Q: The target is a bacterial DUF2283 domain-containing protein: MKLMYDKDEDILTIELSPEAPIDHAEQSGSVIVHLSPKGEPVLLEILDASEFLSSVREVVLRGEKGLAVA

The starting nanobody, numbered sequentially, is: QVQLQESGGGLVQPGGSLRLSCAASGFDISLFTMNWVRQAPGEGREWVSSIGPHKGKTYYADSVKGRFTIARDNVKNTLYLLMDSLKSDDTAVYYCARSAYGRIGNLDLIDSWGQGTQVTVSS

A: Every structure and outcome here is predicted rather than measured.

Q: Is p.Tyr101Leu + p.Arg103Ile, in CDR3, predicted to improve on the starting reference?

A: No, it is roughly equal. Tyr101's hydrogen bonds to target Asp6 and Glu45 go, as does Arg103's salt bridge to target Glu15. New packing, including Leu101 against target Met4, may compensate.

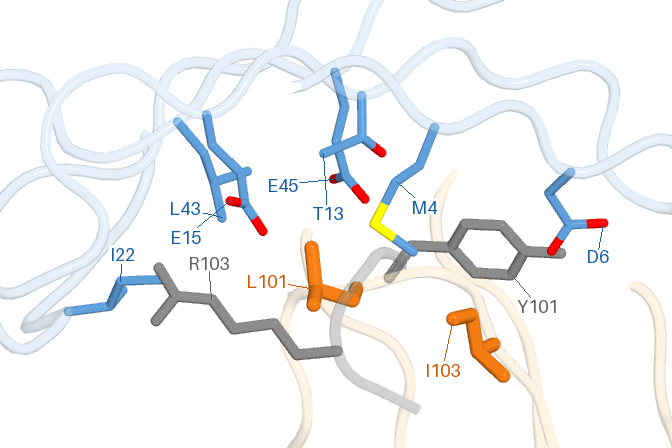
The p.Tyr101Leu + p.Arg103Ile sites, old side chains gray and new orange, with target Met4, Asp6, Glu15 and Glu45 in blue. Throughout, dashed lines are the polar contacts of just the one model drawn; the discussion ignores those that don't recur across predictions.

Q: Would the nanobody bind better or worse after p.Arg98Asn, in CDR3?

A: Neither, the prediction is similar. Hydrogen bonds to the backbone of target Ile22 and Asp23 vanish, but the pose shifts, and fresh packing elsewhere may offset the loss.

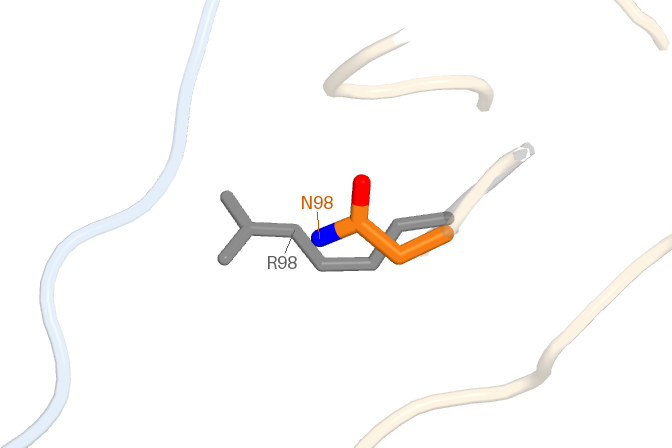
The p.Arg98Asn site, with the old binder laid onto the new pose.

Q: Briefly: p.Phe32Leu + p.Arg103Gly and binding?

A: Predicted to impair it. No reliable pose emerges. In the reference, CDR1's Phe32 lies against target His24, Ala25 and His34. Since the first step tolerates losing Arg103, the missing ring is the likelier cause.

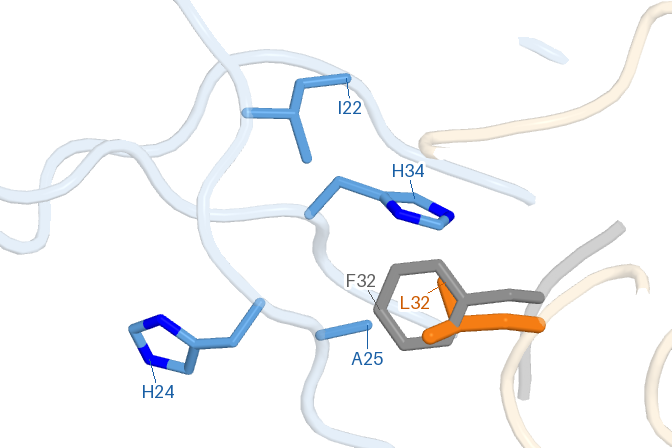
The p.Phe32Leu site with target His24, Ala25 and His34.

Q: Is p.Tyr101Arg + p.Gly102Thr predicted to beat the reference?

A: Yes, and it becomes the reference. Arg101 trades tyrosine's contacts for a salt bridge to target Glu15 and packing on target Leu43. Thr102 hydrogen-bonds to target Glu45, as glycine's backbone did. Either mutation could be responsible.

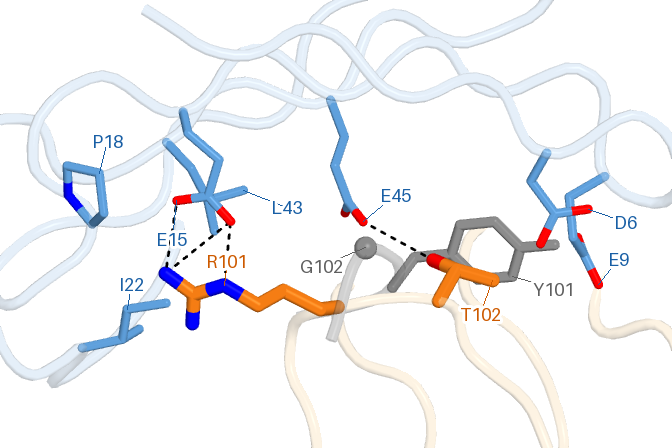
The p.Tyr101Arg + p.Gly102Thr sites with target Glu15, Leu43 and Glu45.

Q: Better or worse after p.Gly26Ile + p.Lys57Arg?

A: Neither, similar binding is expected. CDR1 position 26 only grazes target Asp23 and His24 either way. In CDR2, Arg57 turns a glancing contact into a hydrogen bond with target Asp8's backbone, without evident benefit.

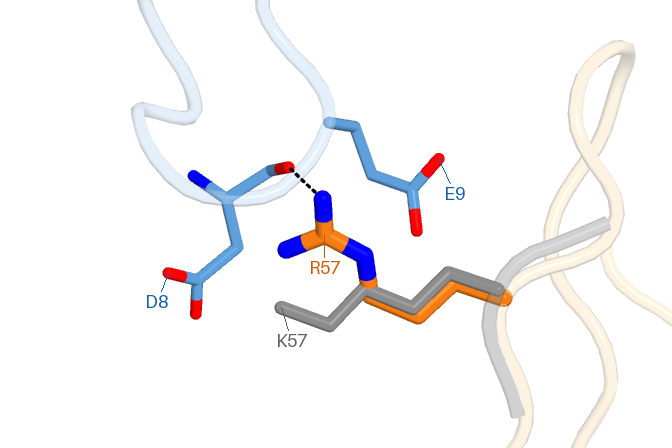
The p.Lys57Arg site with target Asp8 and Glu9.

Q: What does p.His54Arg + p.Arg103Asp do to binding?

A: It severely impairs predicted binding. CDR2's His54 rests on target Leu47 in the reference, while Arg103 just brushes target Met4. Aspartate might be repelled by this acidic surface, but there is no dependable pose to inspect.

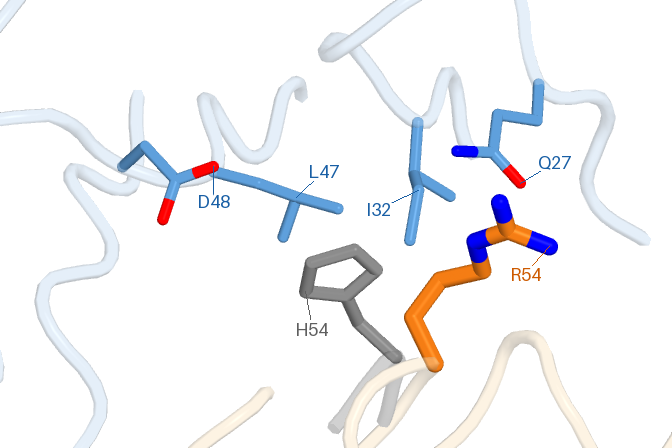
The p.His54Arg site with target Leu47 and Asp48.

Q: Is p.Leu31Ile + p.His54Arg a predicted improvement?

A: No, a large step backward, again without a trustworthy pose. The reference's Leu31, in CDR1, fits against target Ala25, Glu26, Gln27 and Ile32. Isoleucine's different branching may fit poorly, though Arg54 is common to both setbacks.

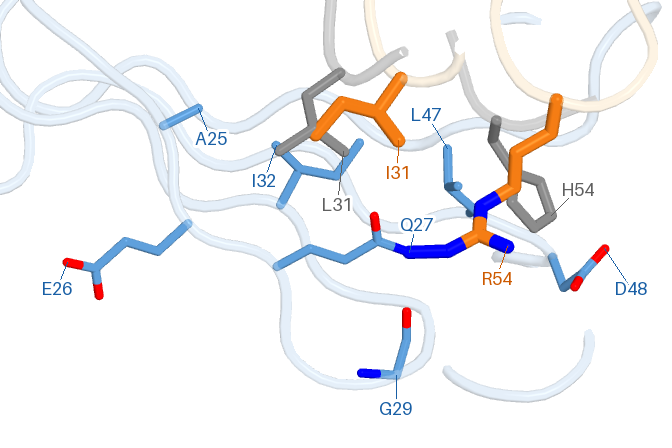
The p.Leu31Ile + p.His54Arg sites with target Gln27, Ile32 and Leu47.

Q: Would binding be better or worse after p.Phe32Tyr + p.Ala100His?

A: Worse, as modelled. CDR3's His100 hydrogen-bonds to target His34, which alanine hardly reaches, but Tyr32 loses phenylalanine's packing on target Ile22 and His34. Two enlarged side chains may be competing for one patch.

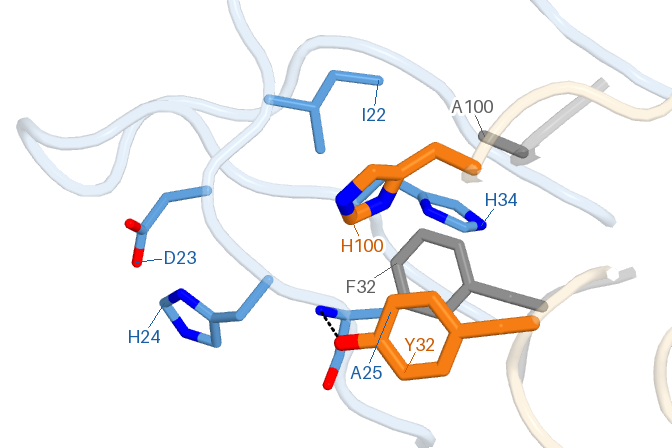
The p.Phe32Tyr + p.Ala100His sites with target Ile22, His24 and His34.

Q: Briefly: p.Phe27Trp + p.Pro53Lys?

A: Predicted binding improves, and both mutations carry forward. CDR2's Lys53 keeps proline's contact with target Ile11 and adds a salt bridge to target Glu45, while neighbouring His54 gains hydrogen bonds. CDR1's Trp27 loses contact with target His24, so lysine looks more useful, though neither is tested alone.

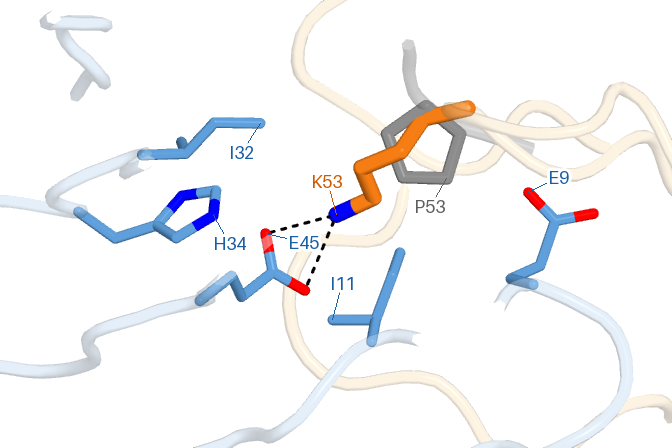
The p.Pro53Lys site with target Ile11 and Glu45.

Q: Is p.His54Ile + p.Lys55Arg expected to improve on this reference?

A: No, it is a step backward. Arg55 preserves the salt bridge to target Asp48, but Ile54 gives up histidine's hydrogen bond there and settles on target Ile32. Both positions lose backbone bonds to target Glu9, which probably loosens CDR2.

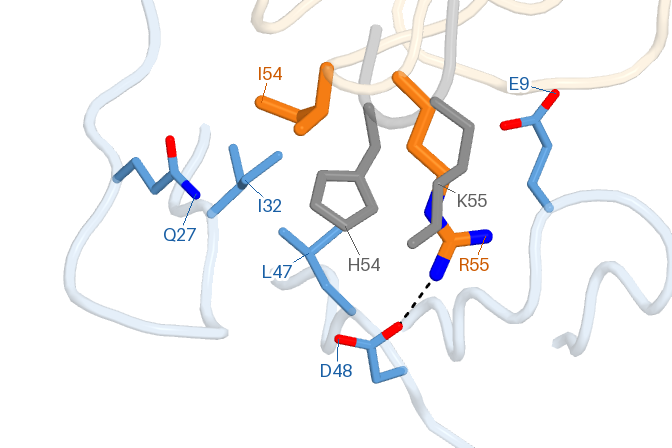
The p.His54Ile + p.Lys55Arg sites with target Glu9, Ile32 and Asp48, the old binder laid onto the new pose.

Q: Better or worse after p.Gly52Lys, in CDR2?

A: Worse, by the prediction. Where glycine only skims target Glu9, lysine packs against it and pairs with target Asp6. However, binder Lys55 loses its bridge to target Asp48, suggesting that the added bulk disturbs the loop.

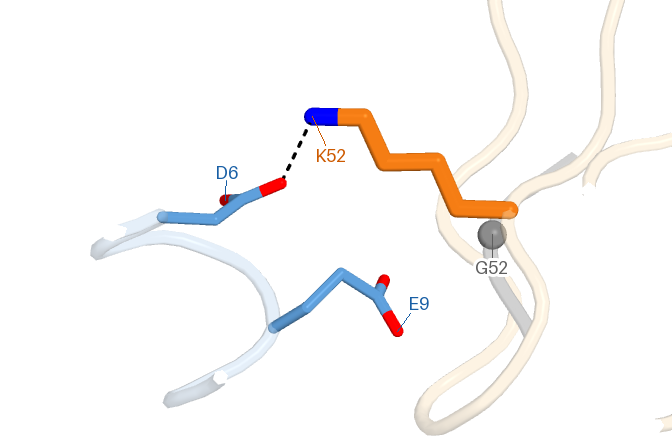
The p.Gly52Lys site with target Asp6 and Glu9.

Q: And p.Phe32Met + p.Lys53Gly?

A: Expected to impair binding greatly, with no credible pose. The pair removes both the ring against target Ala25 and His34 and the salt bridge to target Glu45, plausibly weakening two anchors at once.

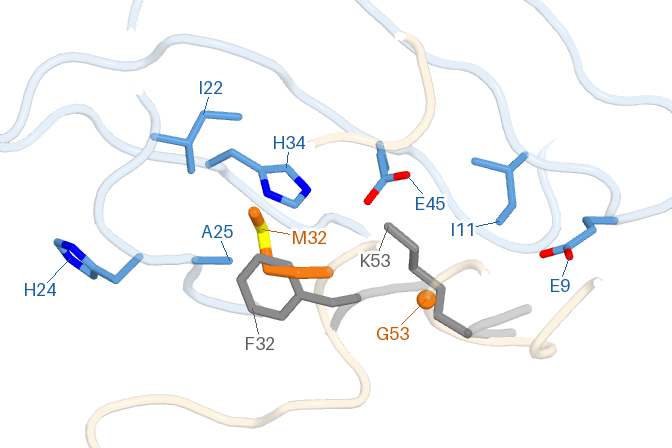
The p.Phe32Met + p.Lys53Gly sites with target Ala25, His34 and Glu45.

Q: Is p.Arg101Tyr predicted to beat the reference?

A: Yes, and it is the new reference. Arginine's salt bridge to target Glu15 becomes a hydrogen bond, and the ring packs against target Met4 and Leu43. Tyrosine seems to suit this partly greasy, partly polar patch, which hints that the earlier paired gain owes more to Thr102.

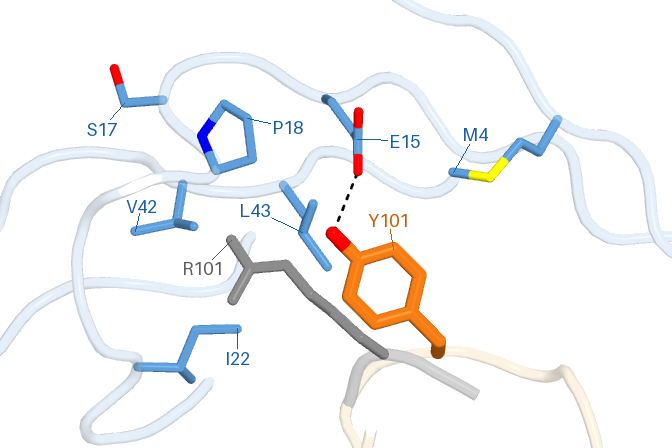
The p.Arg101Tyr site with target Met4, Glu15 and Leu43.

Q: Would binding be better or worse after p.Tyr101Arg + p.Asn106Asp?

A: Far worse, as computed. Arg101 regains its bridge to target Glu15 but leaves target Met4 and Leu43. CDR3 position 106 has no lasting contact either way, so contacts cannot explain any share it has in the drop.

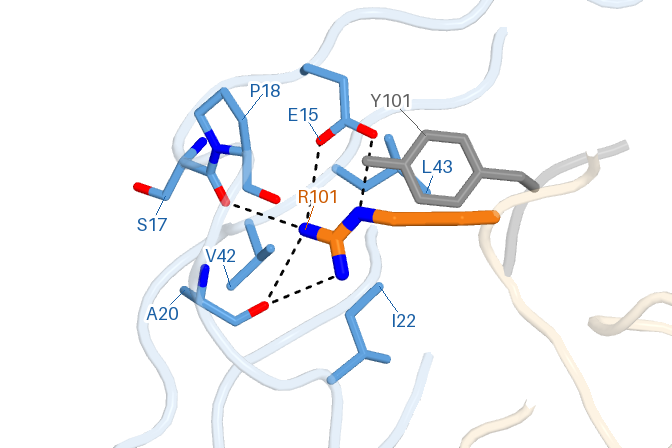
The p.Tyr101Arg site with target Glu15, Ile22 and Leu43.

Q: Briefly: p.Phe32Ser + p.Arg98Trp and binding?

A: Predicted to impair it badly. Little Ser32 loses all of phenylalanine's packing, and Trp98 lacks arginine's bonds to the backbone of target Ile22 and Asp23. Losing Arg98 is tolerated in an earlier step, which points toward position 32, though tryptophan's bulk may also matter.

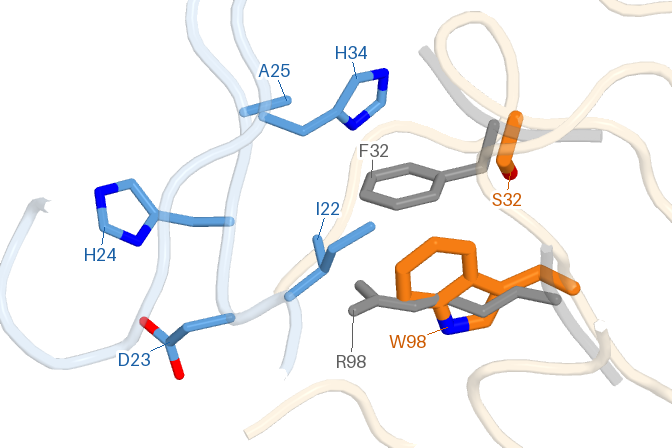
The p.Phe32Ser + p.Arg98Trp sites with target Ile22, Asp23, His24 and His34.

Q: Is p.His54Arg alone a predicted improvement?

A: No, a step backward. Arginine forms a salt bridge with target Asp48 but loses histidine's contacts with target Glu9 and Ile11. Binder Lys53 and Lys55 also lose their backbone bonds to that glutamate. Compact histidine apparently seats the loop better.

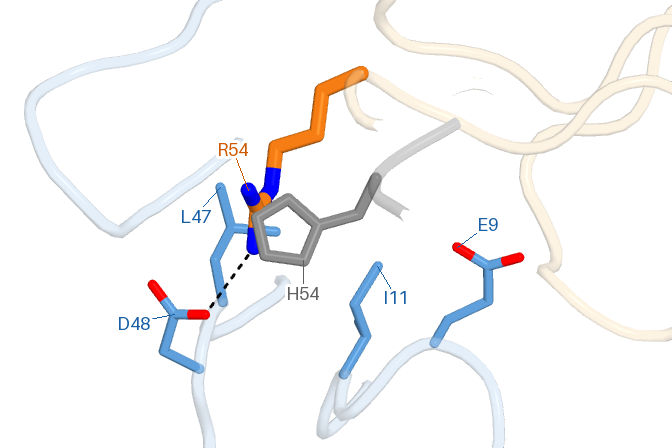
The p.His54Arg site with target Glu9, Ile11, Leu47 and Asp48.

Q: Better or worse after p.His54Arg + p.Ile104Val?

A: Worse is the prediction. Arg54 lies against target Gln27 and Leu47, and the same backbone bonds to target Glu9 disappear. CDR3 position 104 makes no stable contact before or after, so arginine is the likely cause.

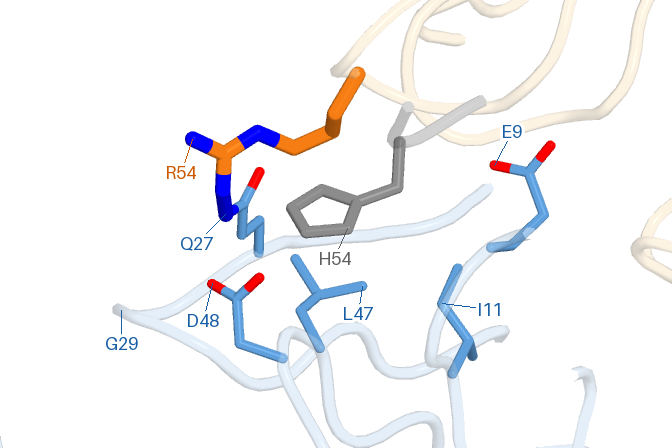
The p.His54Arg site with target Glu9, Gln27 and Leu47.

Q: What does p.Phe32Leu + p.Lys53His do to binding?

A: It sharply impairs modelled binding, leaving no convincing pose. Leucine lacks Phe32's flat ring, and histidine, shorter than lysine and mostly uncharged, is unlikely to keep the bridge to target Glu45. Their effects cannot be separated.

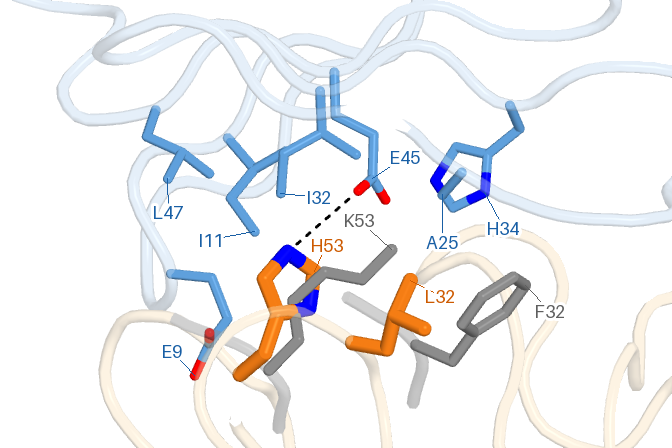
The p.Phe32Leu + p.Lys53His sites with target Ile11, His34 and Glu45.

Q: Which design ranks best overall?

A: The one carrying p.Phe27Trp + p.Pro53Lys + p.Gly102Thr, predicted to bind far better than the start: QVQLQESGGGLVQPGGSLRLSCAASGWDISLFTMNWVRQAPGEGREWVSSIGKHKGKTYYADSVKGRFTIARDNVKNTLYLLMDSLKSDDTAVYYCARSAYTRIGNLDLIDSWGQGTQVTVSS

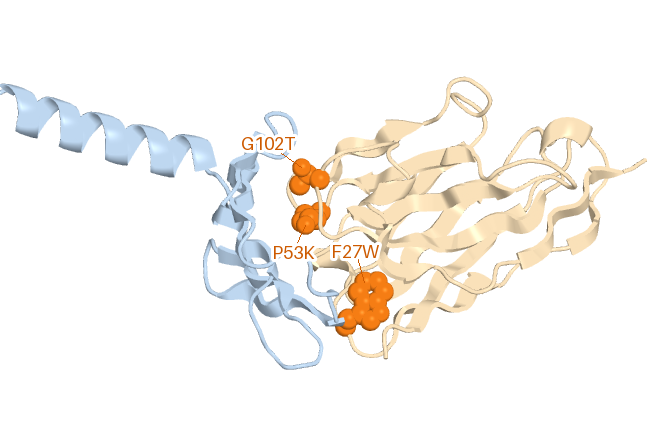
The final complex, target pale blue and binder pale orange, with side chains that differ from the start as orange spheres.

Q: What does this target want from a binder?

A: The predictions favor a CDR2 that complements the target's acidic residues: Lys53 pairs with target Glu45, Lys55 with target Asp48, and Lys57 with target Asp8. His54 fits against target Ile11 and Leu47, while the backbone of binder residues 53 to 55 holds target Glu9.

In CDR1 they favor hydrophobic Leu31 against target Gln27 and Ile32, and aromatic Phe32 against target Ile22, His24, Ala25 and His34. In CDR3 they favor Tyr101, combining packing with a hydrogen bond to target Glu15, and small, polar Thr102, which in this design bonds to target Asp6.

They disfavor replacing Phe32, although it is only ever changed alongside another residue. They also disfavor adding positive charge indiscriminately: Lys52 and Arg54 can each form a new salt bridge, yet both cost existing contacts and lower predicted binding.